Engineer: The binder covers a largely helical, hydrophobic face of the Metanogen output domain-containing protein from Bacteroidales, with polar residues around the rim.

Target sequence: MNEENLNQARSFYSNLEQQIATLPAEQQGHVFRKCAIHCVSNTVLPFLRNRYENCGGDMDLFFSEKENSEYSFQKVVEKGHIYEMGYPRCLCFMHDMGFATSQAHCECSRQSILYILHELFPMRNISVEMVGTVLGGADKCTFRIMVGKP

Starting minibinder, 76 residues: MDDDDDDDAFSLEDLRMLSFFFILVQDLIDAFARLIADSDDDEIARRLRDSMESLLQMAINFFDRMARRRRRRRRR

Folding the sequences together gives this model.
């Protein structure tokens, strides 16, 4: 794609981000939901499903720091109830291509994590909170996972 | 100059970007349409319709630009 078309794409996405930011928070999540699913369905979800199977479905093992890598980290904050996961650097292709420039875009990542965890742990009540992201000025992308009792 | 076919081809990354934009635009238009349908306030509904119309026009212009470039090269 030539530079003029790239600049048009950047301008177009900047306008989309601004318009999305005017929506109620729940609607912002809905807007990013399908994009989030597309981003993780072919590679990330199968990779994490394999981890889920290797852990026997144990959530404390799934979020063990032993699973940390250069691409992702996780942590058990409170066994059975509170976890963290995230990325040591921004991994979003929309950031890499120079389109996404604000933390508003990171709702896509929060939705992708919600989708993955719902697929792997469908019997659990899970919520995901954005703690901080590289696009938002943090050193890394961190999401907090809160799990209700079955 | 003489090698424009290679420079103008959509890469895998270009296709990922276009797909992401297309899906996002569809869902954003849908969000505006739902908010309009749920609104009983004429001023709020009008502002939402203006935003949706602006978004739609901007999206049409963007995708038409991308499609013209692709169509022209494929027909050569």
């Amino acid at each position: 794609m030539n530079e003029e078309n790239l600049n048009q794409a950047r301008s177009f996405y900047s306008n989309l981000e601004q318009q999305i930011a005017t929506l109620p928070a729940e609607q912002q999540g809905h807007v990013f939901r399908k994009c989030a699913i597309h981003c993780v369905s072919n590679t990330v979800l199968p990779f994490l499903r394999n981890r889920y199977e290797n852990c026997g479905g144990d959530m404390d093992l799934f979020f063990s720091e032993k699973e940390n890598s250069e691409y992702s980290f996780q942590k058990v904050v409170e066994k059975g109830h509170i976890y963290e996961m995230g990325y040591p650097r921004c991994l979003c292709f929309m950031h890499d291509m120079g389109f996404a420039t604000s933390q508003a875009h990171c709702e896509c990542s929060r939705q992708s994590i919600l989708y993955i965890l719902h697929e792997l742990f469908p019997m659990r009540n899970i919520s995901v909170e954005m703690v901080g992201t590289v696009l938002g000025g943090a050193d890394k992308c961190t999401f907090r996972i809160m799990v209700g009792k079955p | 100059m003489d090698d424009d076919d290679d420079d103008d081809a959509f890469s895998l990354e270009d296709l990922r970007m276009l797909s992401f934009f297309f899906i996002l635009v569809q869902d954003l238009i849908d969000a505006f349409a739902r908010l309009i349908a749920d609104s009983d306030d004429d001023e709020i509904a009008r502002r939402l319709r203006d935003s949706m119309e602006s978004l739609l026009q901007m999206a049409i212009n963007f995708f038409d630009r991308m499609a013209r470039r692709r169509r022209r090269r494929r027909r050569r």

How do they fit together?

Analyst: Every structure here, and every gain, loss or tie, is computed rather than measured. The binder's first helix lays Met17, Phe20, Phe21, Leu24 and Leu28 along that face. Its second covers the target's Phe12 and reaches the polar Glu4, Asn5 and Gln8. Each step edits the baseline, the best binder so far.

Engineer: Is I23V/A31I enhancing, neutral or detrimental for affinity?

Analyst: Strongly detrimental, as predicted. The binder's shorter Val23 keeps target Lys34 and Cys35 but loses His38. Ile31 packs against target Leu23, Gln27, His30 and Val31, where alanine made little contact. Farther off, binder Phe20 loses target Tyr13 and Cys108, so the helix may sit less well despite the added local packing.

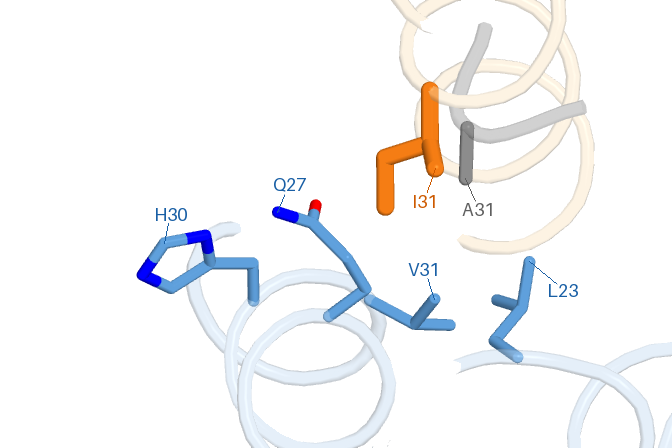
A31I beside target Leu23, Gln27, His30 and Val31, with the old side chain gray, the new one orange and target residues blue. The close-ups each come from a single predicted structure, whose polar contacts are dashed; the text follows the consensus of the predictions, so the two can differ.

Engineer: Would you label A31H/F32L/A59F/F62A a gain, a loss or neutral?

Analyst: A large predicted loss, with no reliable placement of the binder. Its Ala31 and Phe32 only grazed the target, but Ala59 and Phe62 both met target Phe12. Trading small for large at those two sites may spoil the fit, though the edits cannot be separated.

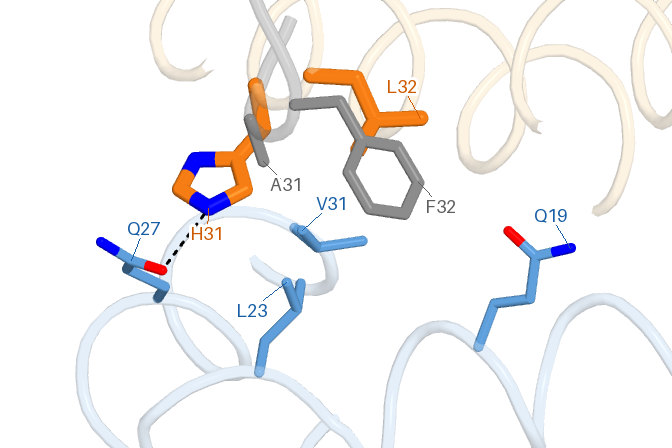
A31H and F32L near target Gln19, Leu23, Gln27 and Val31.

Engineer: If we swap in R16M/M17T/F21D/R65Q, does the binder hold on differently?

Analyst: Yes, it is expected to lose much of its hold, and its position becomes uncertain. Binder Met17 and Phe21 covered a greasy patch including target Ala9 and Phe99, where burying aspartate's charge would be costly. Glutamine also cannot reproduce binder Arg65's salt bridge to target Glu4.

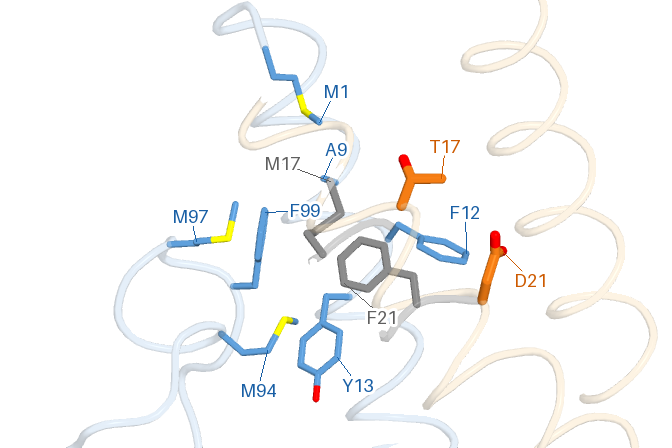
M17T and F21D, overlaid on the earlier pose, with target Met1, Ala9, Phe12, Tyr13, Met94, Met97 and Phe99.

Engineer: What would you expect D14Q/F20Q/I23M/R69I to do to binding?

Analyst: Probably weaken it greatly; no dependable arrangement emerges. Binder Phe20 sat among target Tyr13, Cys35, Phe93, Met94, His105 and Cys108, and polar glutamine is a poor substitute in such a pocket. That is one suspect, but binder Asp14, which hydrogen-bonded to the backbone of target Met1, is replaced too.

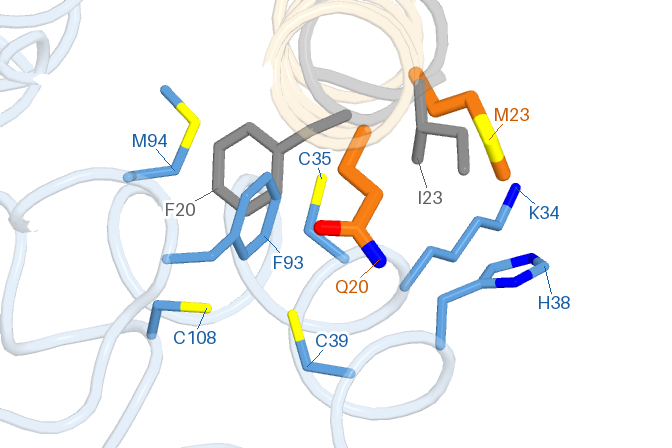
F20Q and I23M, overlaid on the earlier pose, with target Lys34, Cys35, His38, Cys39, Phe93, Met94 and Cys108.

Engineer: Which way does affinity move with S51Y/F62L?

Analyst: Sharply downward in the prediction, which cannot settle on a complex. Binder Ser51 only brushed target Gln19, while Phe62 lay against target Ala9 and Phe12. Tyrosine may be too bulky, or leucine may cover less than the ring did.

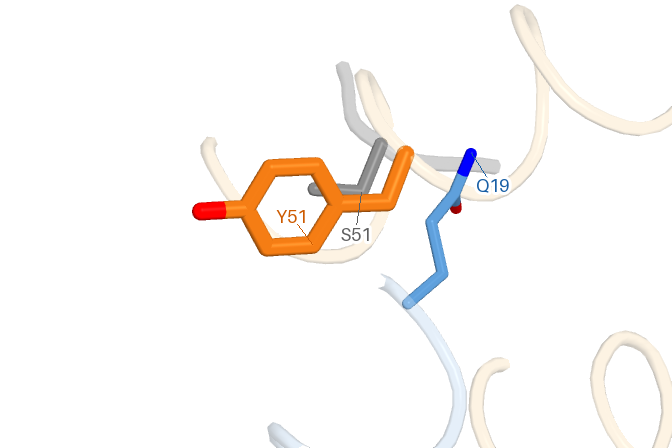
S51Y, overlaid on the earlier pose, beside target Gln19.

Engineer: Gain, loss or no change from E13D/L28N?

Analyst: A large computed loss, without a trustworthy bound structure. Binder Leu28 nestled against target Ile20, Leu23 and Val31, which offer asparagine's amide no side-chain hydrogen bonds. Shortening binder Glu13 may also cost its contact with target Met97.

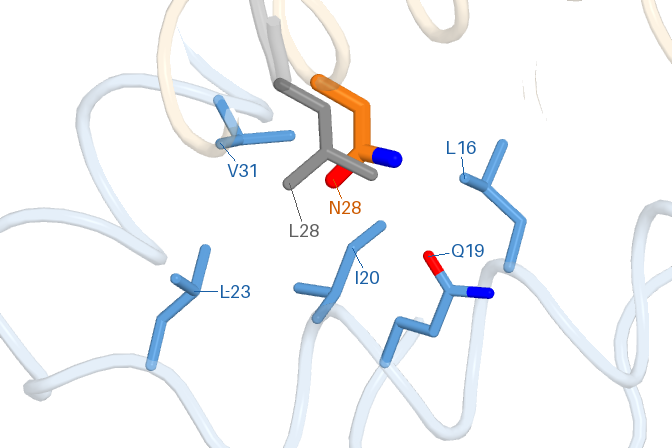
L28N with target Leu16, Gln19, Ile20, Leu23 and Val31.

Engineer: How would you classify R16M/M17F/L24I/R69A?

Analyst: Heavily detrimental in the model, with the docking left unresolved. Binder Leu24 fitted among target Tyr13, Ile20, Val31, Phe32 and Cys35, and Met17 reached target Met97 and Phe99. Isoleucine branches nearer the backbone and phenylalanine is stiffer than methionine, so shape may matter even where both sites stay hydrophobic.

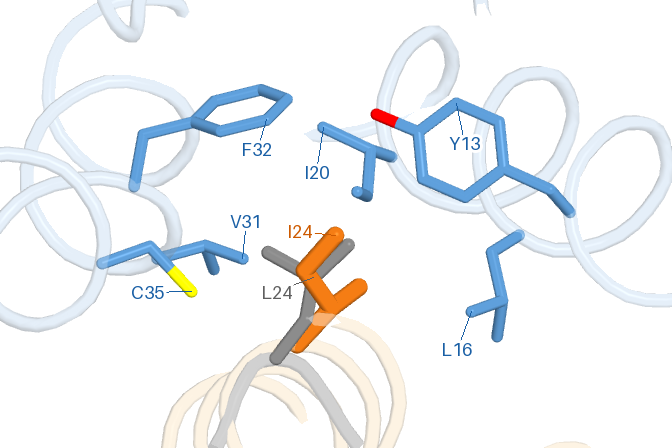
L24I, overlaid on the earlier pose, with target Tyr13, Leu16, Ile20, Val31, Phe32 and Cys35.

Engineer: What label does I23T/A31V/F32Y/R69E get?

Analyst: A predicted gain, and it becomes the baseline. The binder's Tyr32 hydrogen-bonds to target Gln19 and packs on Leu23, both scarcely reached by phenylalanine. Its Val31 now rests against target Leu23, Gln27 and Val31. Thr23 keeps only target Cys35, and Glu69 just skims target Asn5. A better seat for this end of the first helix is plausible, but no edit can claim the credit alone.

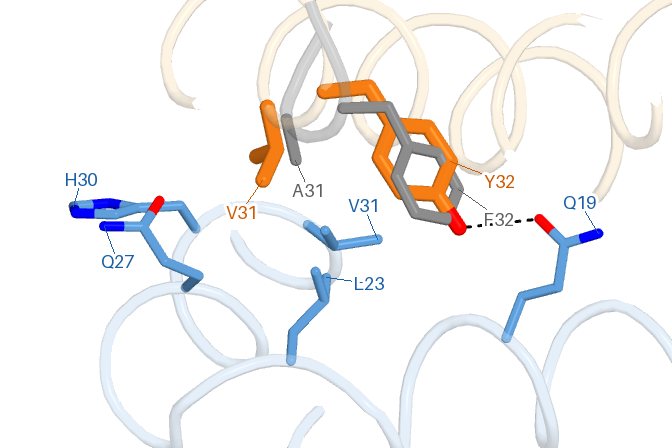
A31V and F32Y with target Gln19, Leu23, Gln27, His30 and Val31.

Engineer: Does the hold change with L28A/Y32L/S51D/L55D?

Analyst: Yes, the modelled hold is far weaker. Binder Ala28 keeps target Val31 but falls short of Ile20, and Leu32 gives up the hydrogen bond and packing that tyrosine supplied. Binder Asp55 bonds to target Gln19 instead, while Asp51 hardly reaches it. The new bond apparently cannot offset the losses.

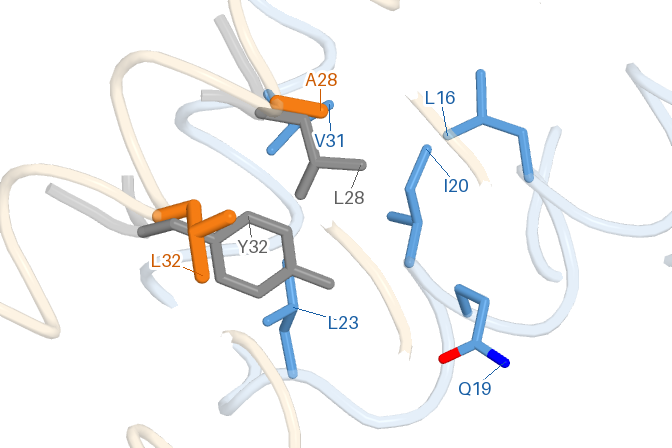
L28A and Y32L with target Leu16, Gln19, Ile20, Leu23 and Val31.

Engineer: What should M17R/F20T/F21Y/L24M do to binding, if anything?

Analyst: Probably weaken it severely, and no clear binding position remains. All of these binder sites faced the hydrophobic center. Arginine brings charge to where methionine met target Met97 and Phe99, and threonine is likely too small for the pocket by target Phe93 and Cys108. The blame could be shared.

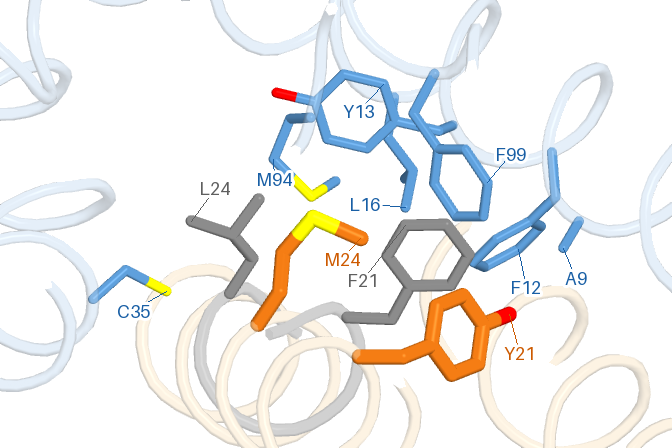
F21Y and L24M with target Ala9, Phe12, Tyr13, Leu16, Cys35, Met94 and Phe99.

Engineer: Where does F21V/L28W take affinity?

Analyst: Downward, by prediction. Binder Val21 retains only target Phe12, losing Ala9, Tyr13, Met94 and Phe99. Trp28 extends to target Leu16, Gln19 and Leu23, but binder Val25 comes away from target Phe12 and Leu16. Valine may underfill its site, or tryptophan may prop the helix away.

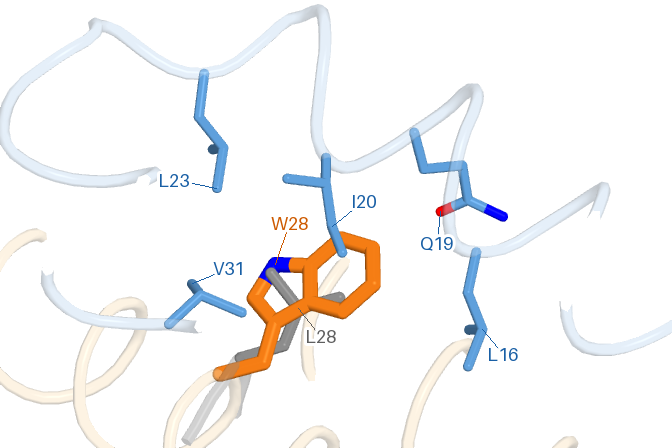
L28W with target Leu16, Gln19, Ile20, Leu23 and Val31.

Engineer: Gain, loss or no change from F21Y/Y32W?

Analyst: A large predicted loss. Binder Tyr21 keeps phenylalanine's contacts and adds a hydrogen bond to the backbone of target Ala9. Trp32 touches target Gln19 but loses the hydrogen bond there and the packing on Leu23. Binder Phe62 also leaves target Phe12. Burying a hydroxyl may cost more than its bond repays, though the contacts do not fully explain so large a drop.

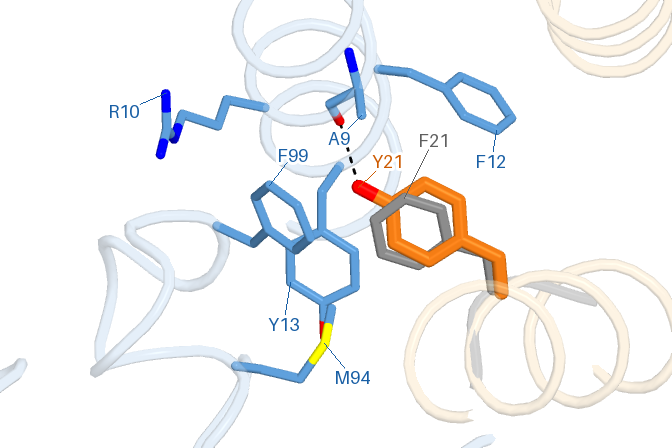
F21Y with target Ala9, Arg10, Phe12, Tyr13, Met94 and Phe99.

Engineer: Is V25K/L28M/L55D/F62M enhancing, neutral or detrimental?

Analyst: Very detrimental, as computed. Binder Lys25 loses valine's packing on target Phe12 and Leu16, and Met62 shifts from Phe12 toward target Met1 and Asn5. Binder Met28 adds target Leu16, while Asp55 brings a charge against Phe12. Replacing that ring's hydrophobic cover with charge is a likely cost, and binder Tyr32 also loses its bond to target Gln19.

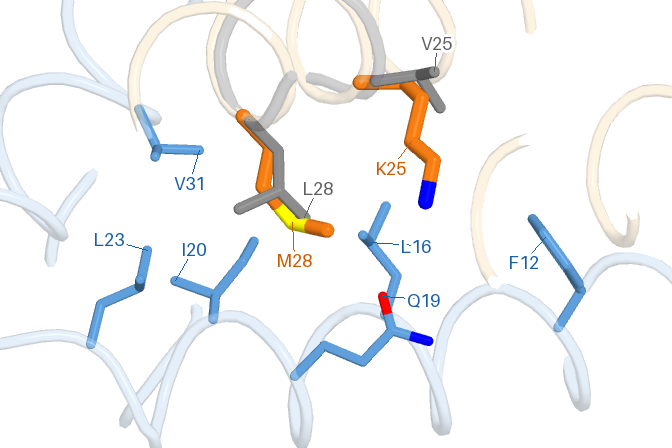
L28M and V25K with target Phe12, Leu16, Gln19, Ile20, Leu23 and Val31.

Engineer: How would you label D27Y/Y32W?

Analyst: A predicted loss. Binder Tyr27 still lies against target Val31 and Lys34, but cannot form aspartate's salt bridge to the lysine. Trp32 again touches target Gln19 without a hydrogen bond. Larger rings seem a poor trade for these polar pairings.

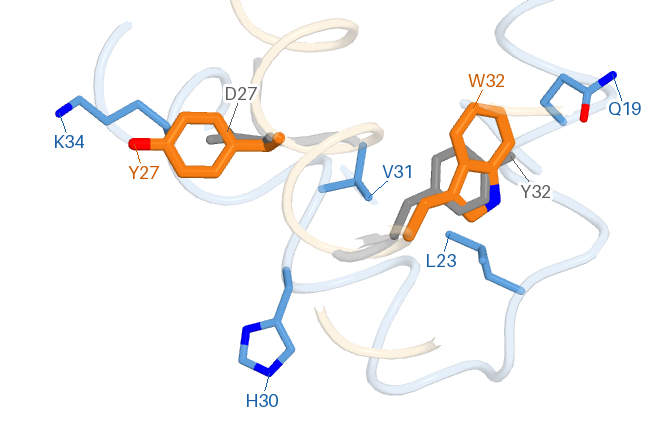
D27Y and Y32W with target Gln19, Leu23, His30, Val31 and Lys34.

Engineer: With F20Y/M58W swapped in, does the binder hold on differently?

Analyst: Not really; the modelled hold is about the same, so the baseline stays. Binder Tyr20 occupies the same pocket, losing only target Tyr13. Trp58 keeps target Phe12 and Asn15 and adds Leu16. Either both edits are tolerated or their effects cancel.

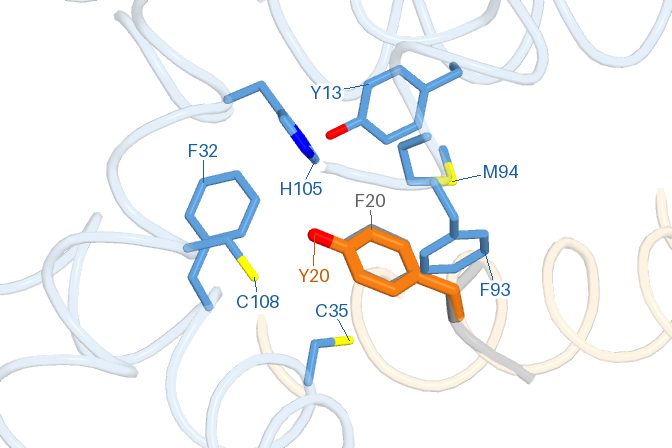
F20Y with target Tyr13, Phe32, Cys35, Phe93, Met94, His105 and Cys108.

Engineer: What do you expect R16K/F21L to do to binding?

Analyst: Probably strengthen it, making this the new baseline. Binder Lys16 packs on target Phe93, as arginine did. Leu21 keeps target Phe12 and Tyr13 but gives up Ala9, Met94 and Phe99. Meanwhile, binder Met17 picks up target Met94, Leu18 reaches Met1 and Phe63 reaches Phe12. Leucine may let its neighbors settle closer while filling more space than valine, though lysine could contribute.

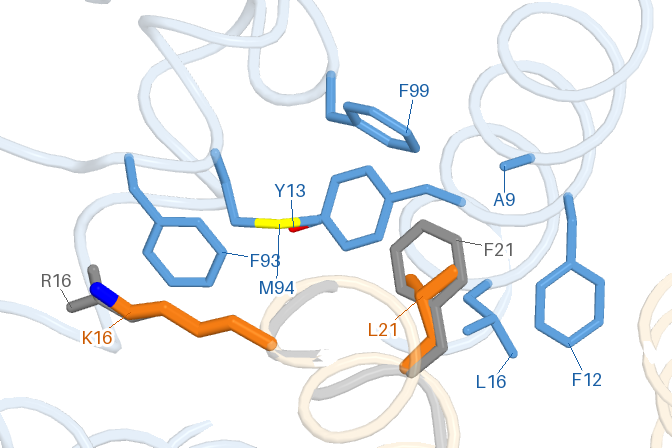
F21L and R16K with target Ala9, Phe12, Tyr13, Leu16, Phe93, Met94 and Phe99.

Engineer: Which direction does affinity move with D30E/R65H?

Analyst: Essentially nowhere in the prediction, and neither edit is kept. The binder's longer Glu30 forms a salt bridge with target Lys34. His65 gives up arginine's bridge to target Glu4 but hydrogen-bonds to Asn5 and Gln8. These rim changes may balance out.

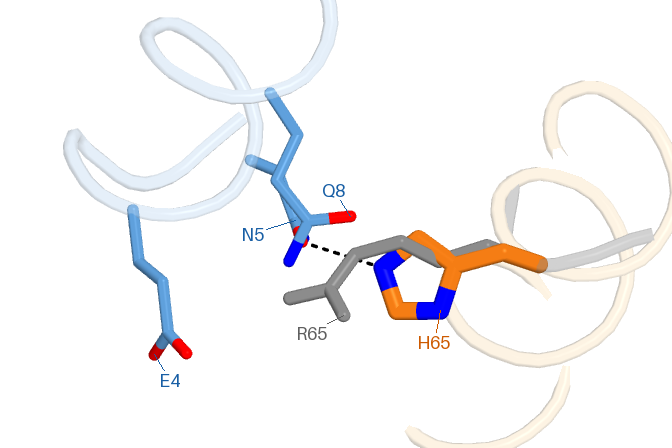
R65H with target Glu4, Asn5 and Gln8.

Engineer: Which design comes out best overall?

Analyst: The one carrying R16K/F21L/I23T/A31V/F32Y/R69E. It has a confidently modelled interface and is predicted to bind better than the start.

Its sequence: MDDDDDDDAFSLEDLKMLSFLFTLVQDLIDVYARLIADSDDDEIARRLRDSMESLLQMAINFFDRMARERRRRRRR

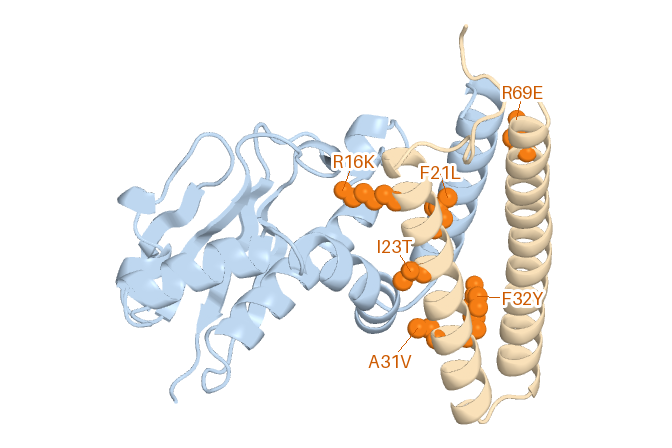
The whole final complex, with the target pale blue, the binder pale orange and side chains that differ from the start as orange spheres.

Engineer: So what does this target want from a binder?

Analyst: The predictions favor a well-fitted hydrophobic stripe, with the caveat that every edit came alongside others. On the binder, that means an aromatic ring at 20 for the pocket by target Phe93 and Cys108, flexible methionine at 17, and leucines at 21, 24 and 28. Binder Val25 and Phe62 provide nonpolar cover for target Phe12, and a modest valine suits 31.

At the rim, they favor binder Tyr32 bonding to target Gln19, Asp27 pairing with target Lys34, and a hydrogen-bond donor at 65 near target Asn5. They disfavor charges or small polar groups in the stripe, shrinking binder position 21 to valine or 28 to alanine, and extra bulk that sacrifices those polar pairings.